Interviewer: The target is a DUF721 domain-containing protein from Betaproteobacteria: MMCTLLPFTRVALGFPATTMPSPFRSPHVFSLEEAAGAAPTLAALQERIRQSDWCLQQIRPLMPAALRPHVVAGPLEDTDWCLLVRSTAASTKLRQLLPRFLERLTEQGAPIRTIRLKVQSPVR

The starting binder is a nanobody, numbered sequentially: QVQLVESGGGLVQAGGSLRLSCAASGSVSSIPNMGWYRQAPGKERELVAAIWVLGSSTYYADSVKGRFTISRDNAKNTVYLQMNSLKPEDTAVYYCAANLFNNDYKYWGQGTQVTVSS

Structure prediction before any mutation:
Amino acid sequence: MMCTLLPFTRVALGFPATTMPSPFRSPHVFSLEEAAGAAPTLAALQERIRQSDWCLQQIRPLMPAALRPHVVAGPLEDTDWCLLVRSTAASTKLRQLLPRFLERLTEQGAPIRTIRLKVQSPVR
Amino acid sequence: QVQLVESGGGLVQAGGSLRLSCAASGSVSSIPNMGWYRQAPGKERELVAAIWVLGSSTYYADSVKGRFTISRDNAKNTVYLQMNSLKPEDTAVYYCAANLFNNDYKYWGQGTQVTVSS
Repeated sequence: MMCTLLPFTRVALGFPATTMPSPFRSPHVFSLEEAAGAAPTLAALQERIRQSDWCLQQIRPLMPAALRPHVVAGPLEDTDWCLLVRSTAASTKLRQLLPRFLERLTEQGAPIRTIRLKVQSPVR
Repeated sequence: QVQLVESGGGLVQAGGSLRLSCAASGSVSSIPNMGWYRQAPGKERELVAAIWVLGSSTYYADSVKGRFTISRDNAKNTVYLQMNSLKPEDTAVYYCAANLFNNDYKYWGQGTQVTVSS
């Protein structure tokens, strides 16, 4: 599915283009997110980052050494894990390894069903 | 270090239910995930169910999906496997396992036998 880097609570509901919040009838979008459940806490987000890094550690030995600097752990949502890849060439090679990566993660008890690759150009 | 203590295995008739428990102690704050594995005689050990320790995301092998439920009691650092509608092919030694964030060590319980008779 989609690899997202943004917190769900700010953008997942998508505020309507209308920007006229009557103070306590229009901001129900903010209220609905708050009322719909606990937004991820900072601790919960940090834990997901740690879990994503841990997943990368499990599969890193399966990568050729030349590819490792081009791979960064990305968002982890439910059972969908995103790998961020710094070049298209690295992504092509890593895609061939994805079945082995998923097998290793399953052996290690990671609740991951899908690994997705996203090429992320450096920001300069 | 982490210690894992399993309980709840036993003999049950087909169609029955069992609930396995795995209590973790030691450096439990360093555990990202826990899972249940099983190994039947002559077969490779396979993951049955897994859970992220923080959060609610779970994984189930296709062979147990809809029949088994993994859950966690955060206050007790205990993971459960509720096994319903048991079949003879579920007969195996069931192992609890935990990983650590900061190393490659995987800790295993001693295993508990589950036997499902026809």

How does it sit?

Designer: CDR1 and CDR3 gather around the target's helical W54, while the binder's W52 reaches between that helix and the loop holding P111. Framework residues meet the target's T106, E107, G109 and R113. All structures and binding outcomes here are computer predictions, not measurements.

Interviewer: The binder's S57, in CDR2, touches and hydrogen-bonds to the target's D78. Does S57T make a stronger or weaker binder?

Designer: A stronger one, by prediction. Threonine loses the hydrogen bond but contacts both D78 and T79, so its extra methyl may improve the fit. This becomes the template, the best design so far, on which further mutations are made.

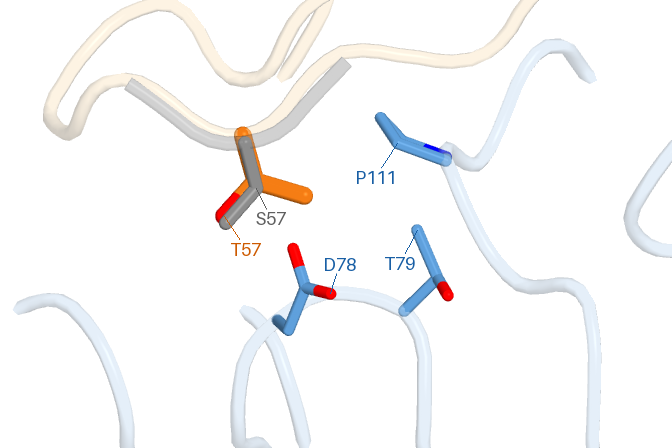
S57T near the target's D78, T79 and P111, with the old side chain gray, the new one orange and target residues blue. Dashes in these pictures mark polar contacts in a single prediction; the description keeps to bonds found in a majority of the models.

Interviewer: The binder's N33 touches target W54 and bonds to the Q108 and G109 backbone. Its W52 contacts Q51, W54, C55, L76 and P111, and its L54 meets E47 and Q51. Where does N33S+W52Y+L54F stand?

Designer: Far behind the template, with no reliable pose predicted. Shrinking the central tryptophan could be responsible, but three mutations share the blame.

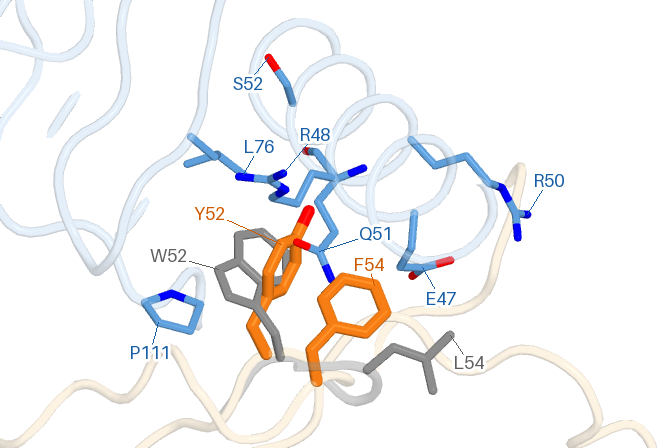
W52Y and L54F overlaid on the earlier pose, near target E47, Q51 and L76.

Interviewer: The binder's Y59 lies against target P111 and R113. Describe how Y59T binds.

Designer: More weakly than the template, the model says. Threonine keeps P111 but loses R113, and nearby contacts shift. The ring probably supplies the reach to cover both.

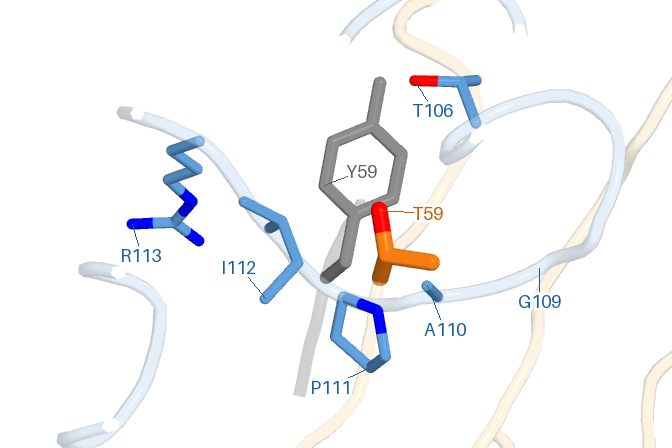
Y59T beside target P111 and R113.

Interviewer: What happens to affinity with N33T, at the CDR1 residue bridging target W54 and the Q108 and G109 backbone?

Designer: Predicted affinity holds about steady, so the template stays. Threonine keeps W54 and the G109 bond, trading the Q108 bond for packing against G109. Asparagine itself seems dispensable.

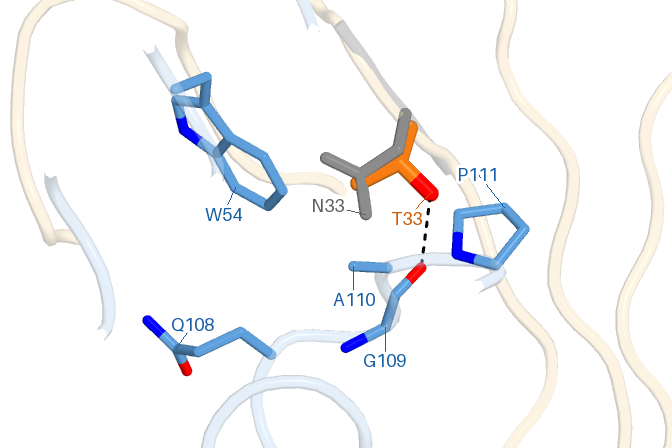
N33T among target W54, Q108 and G109.

Interviewer: The binder's L54 touches target E47 and bonds through its backbone to Q51, while F101 in CDR3 rests on R50 and W54. Would L54V+F101Y help or hurt?

Designer: It is predicted to help, and both mutations join the template. Valine preserves leucine's contacts. Tyrosine keeps R50 and W54, adds packing against E47 and Q51, and hydrogen-bonds to E47. Its hydroxyl is a plausible cause, though neither mutation appears alone.

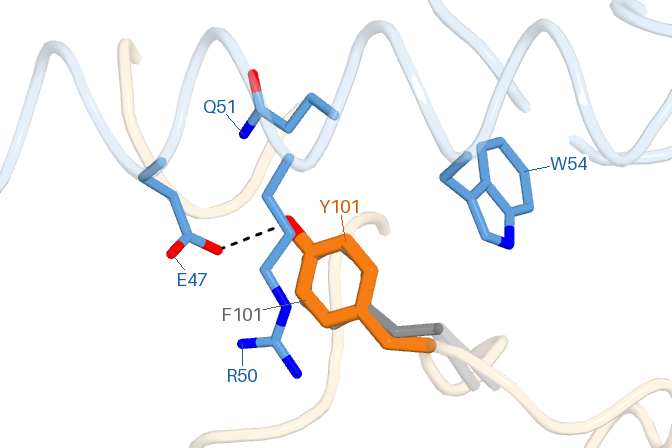
F101Y against target E47, R50, Q51 and W54.

Interviewer: The binder's W52 now also touches target A110, while its G55 and N102 have no lasting contacts. Is W52I+G55D+N102K stronger or weaker?

Designer: Much weaker in the prediction, without a credible pose. Isoleucine probably cannot fill tryptophan's space, although losing glycine could also strain CDR2.

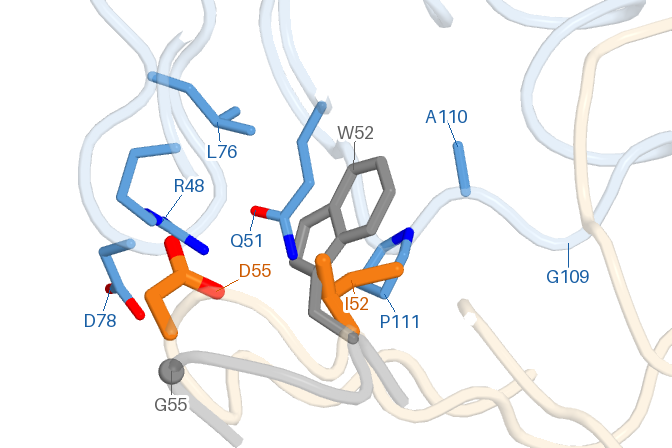
W52I and G55D superimposed on the earlier pose, near target Q51, L76, D78 and P111.

Interviewer: Where does G55P+T58A+Y101R stand? The binder's G55 has no steady partner, T58 grazes target T79 and P111, and Y101 spans E47, R50, Q51 and W54.

Designer: Far behind, with no dependable pose computed. Arginine might be repelled by the target's R50, or proline might distort the loop.

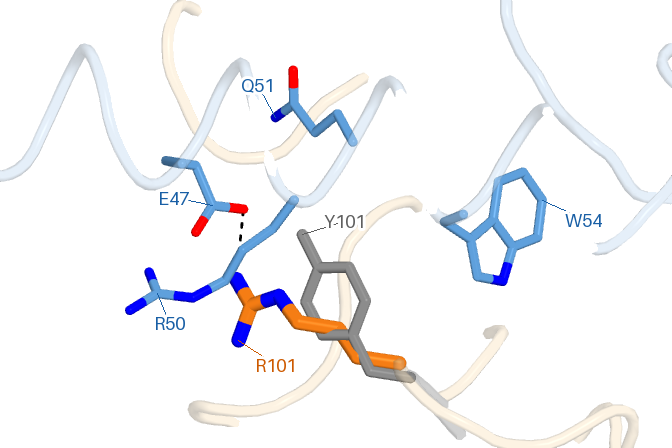
Y101R with target E47, R50, Q51 and W54.

Interviewer: Describe how N33Y+T58V+L100F binds. The binder's N33 sits between target W54 and the G109 backbone, T58 skims T79 and P111, and L100 brushes W54.

Designer: Far more weakly, by prediction, and its placement is uncertain. Two new rings may crowd W54, but neither is isolated.

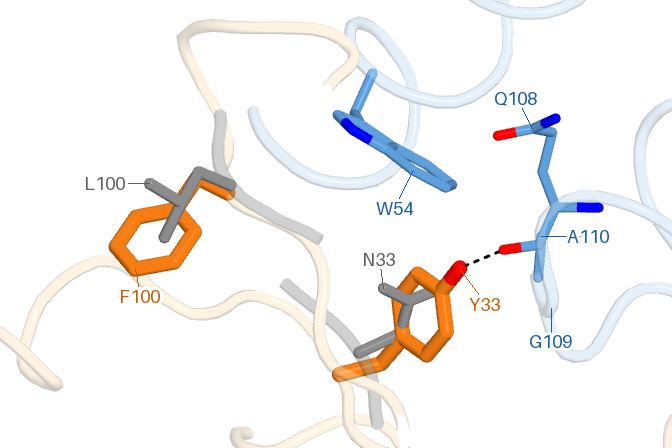
N33Y and L100F around target W54, Q108 and G109.

Interviewer: The binder's Y59 covers target P111 and R113, Y101 lies along the W54 helix, and K106 bonds to Q108's backbone. What happens to affinity with Y59D+Y101N+K106T?

Designer: Predicted affinity falls sharply, and no convincing pose emerges. Removing two aromatic rings probably sacrifices too much packing.

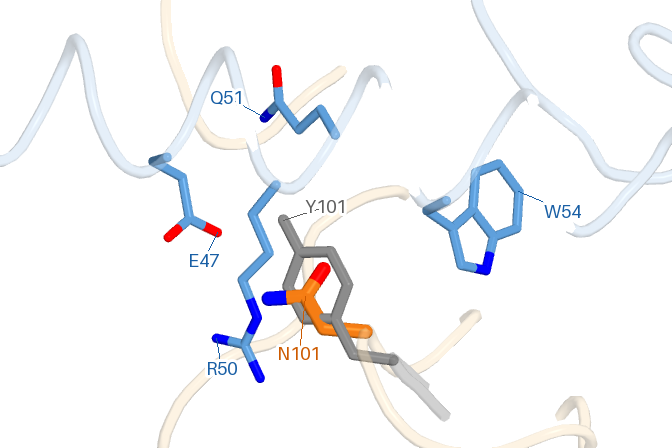
Y101N placed on the earlier pose, beside target E47, R50, Q51 and W54.

Interviewer: Would T57L+Y101T help or hurt? The binder's T57 touches target D78, and Y101 bonds to E47 while covering its neighbours.

Designer: The model expects it to hurt badly and cannot settle on a pose. Threonine is probably too short to replace tyrosine, though leucine may also fit poorly beside the charged D78.

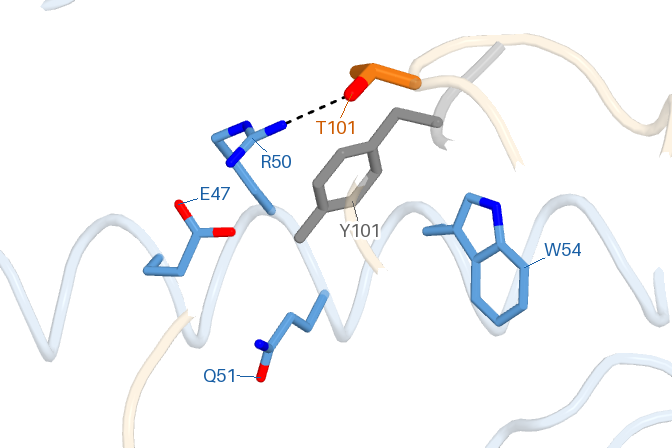
Y101T facing target E47, R50, Q51 and W54.

Interviewer: The binder's N99 touches target W54 and bonds to Q108's backbone, and Y59 rests on P111 and R113. Is Y59E+N99L stronger or weaker?

Designer: Much weaker, as modelled, with no trustworthy pose. Glutamate might seem suited to R113, but it gives up the ring, and leucine's side chain cannot hydrogen-bond. Either loss could matter.

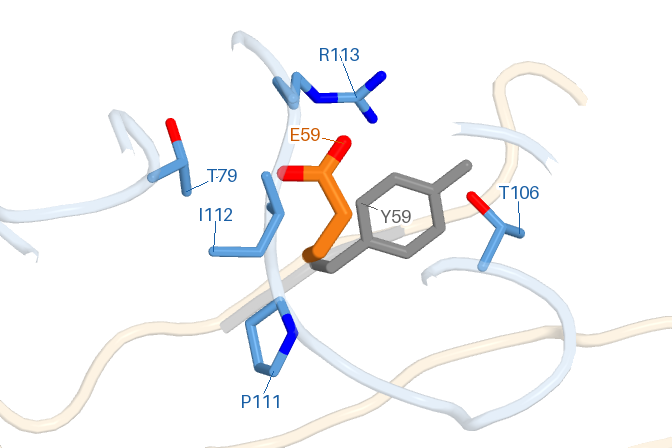
Y59E overlaid on the earlier pose, near target P111 and R113.

Interviewer: The binder's D104, in CDR3, has no consistent target contact. Where does D104T stand?

Designer: About level with the template in predicted binding, and it is not kept. Threonine finds no steady partner either, which likely explains the indifference.

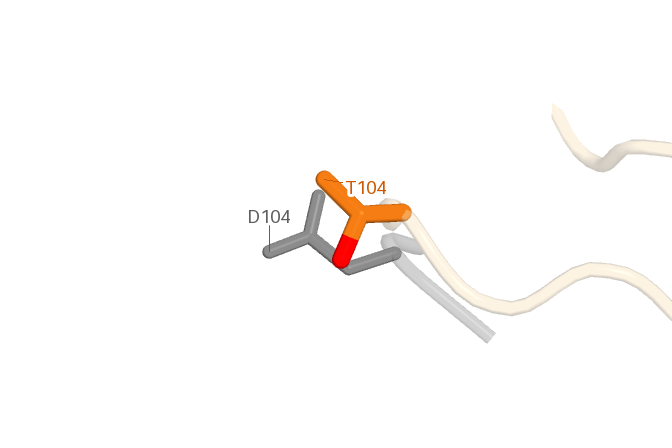
D104T, with no target residue near enough to draw.

Interviewer: Describe how N33D binds, given N33's contact with target W54 and its bonds to the Q108 and G109 backbone.

Designer: Far more weakly, the prediction says, with no reliable pose. Aspartate has nearly asparagine's shape, but it cannot donate hydrogen bonds and likely puts a negative charge against backbone carbonyls. Neutral threonine is tolerated here, which points toward charge.

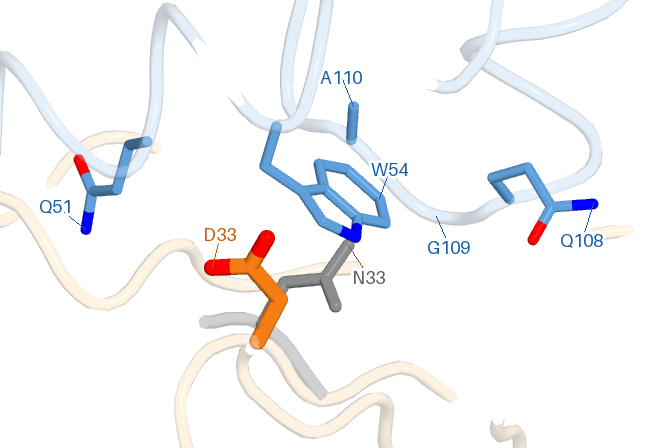
N33D superimposed on the earlier pose, near target W54, Q108 and G109.

Interviewer: What happens to affinity with N33P+N102G+K106Q? The binder's N33 has those same contacts, N102 has no steady ones, and K106 bonds to target Q108's backbone.

Designer: Predicted affinity rises, and all three enter the template. Proline nestles against W54, G109 and A110 without hydrogen bonds. Glutamine bonds to E107's backbone instead, and glycine has no stable partner. The binder's A50 also shifts from G109 to P111. Proline's compact nonpolar ring may suit this spot, but the credit is shared.

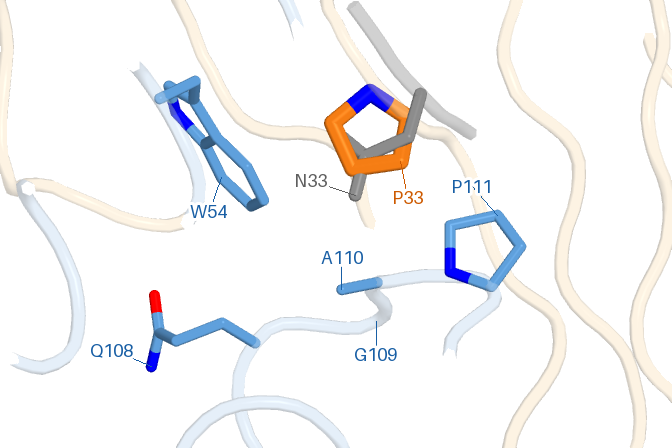
N33P among target W54, G109 and A110.

Interviewer: The binder's V54 touches target E47 and makes a backbone bond to Q51. Would V54I help or hurt?

Designer: Neither, really, according to the model, so valine stays. Isoleucine makes the same contacts, and its extra carbon apparently adds little.

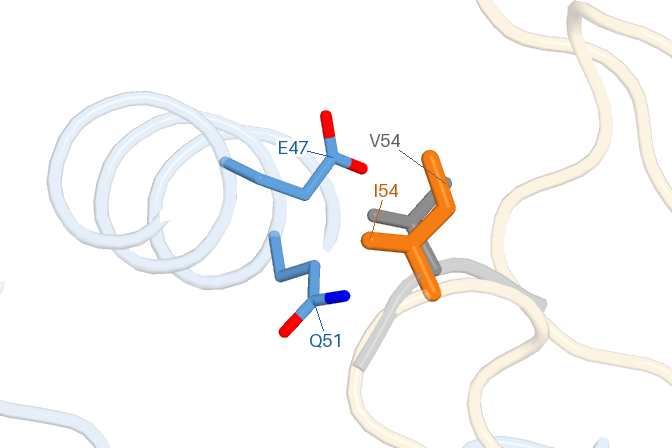
V54I next to target E47 and Q51.

Interviewer: The binder's W52 contacts target Q51, W54, C55, L76 and P111, while N99 touches W54 and bonds to Q108. Is W52L+N99Y stronger or weaker?

Designer: Much weaker by prediction, with no secure pose. Leucine may leave a gap while tyrosine crowds W54, and the effects cannot be separated.

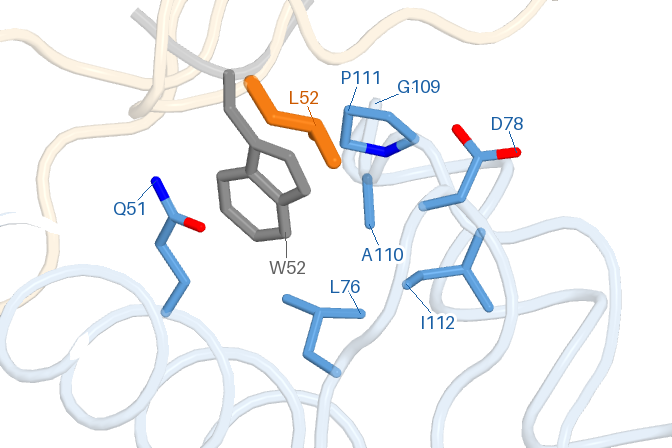
W52L placed on the earlier pose, near target Q51, L76 and P111.

Interviewer: Which design is best overall?

Designer: The one carrying N33P+L54V+S57T+F101Y+N102G+K106Q. It has a confidently modelled interface and is predicted to bind far better than the start.

Its sequence is: QVQLVESGGGLVQAGGSLRLSCAASGSVSSIPPMGWYRQAPGKERELVAAIWVVGSTTYYADSVKGRFTISRDNAKNTVYLQMNSLKPEDTAVYYCAANLYGNDYQYWGQGTQVTVSS

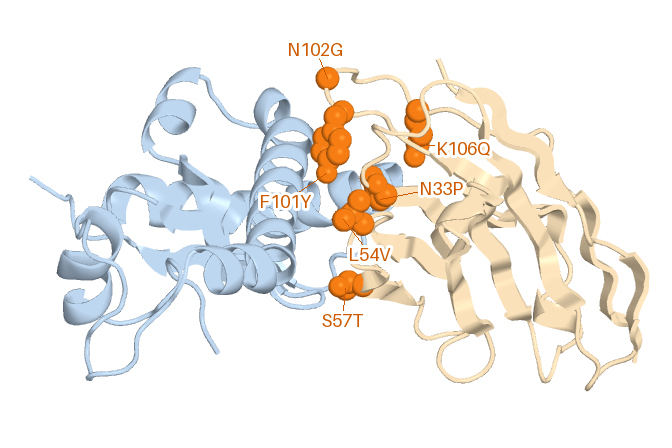
The whole final complex, target pale blue and binder pale orange, with side chains that differ from the start as orange spheres.

Interviewer: What does this target want from a binder?

Designer: The predictions favor three aromatic side chains: W52 between the target's helix and P111, Y59 across P111 and R113, and Y101 on R50 and W54 with a bond to E47. Only Y59 is replaced alone, so the case for W52 and Y101 rests on combined mutations.

Around the target's W54, they favor a compact, uncharged residue at binder position 33, proline in the best design, alongside P32 and N99. Threonine suits binder position 57 beside target D78, and valine or isoleucine serves at binder position 54. In the framework, Y37 bonds to the target's backbone, L47 covers T106 and G109, and Y60 and D62 hold R113, the latter by a salt bridge.

The predictions argue against aspartate at 33 and against shrinking Y59. More tentatively, they warn against replacing W52, removing the ring at 101, or adding bulk beside the target's W54.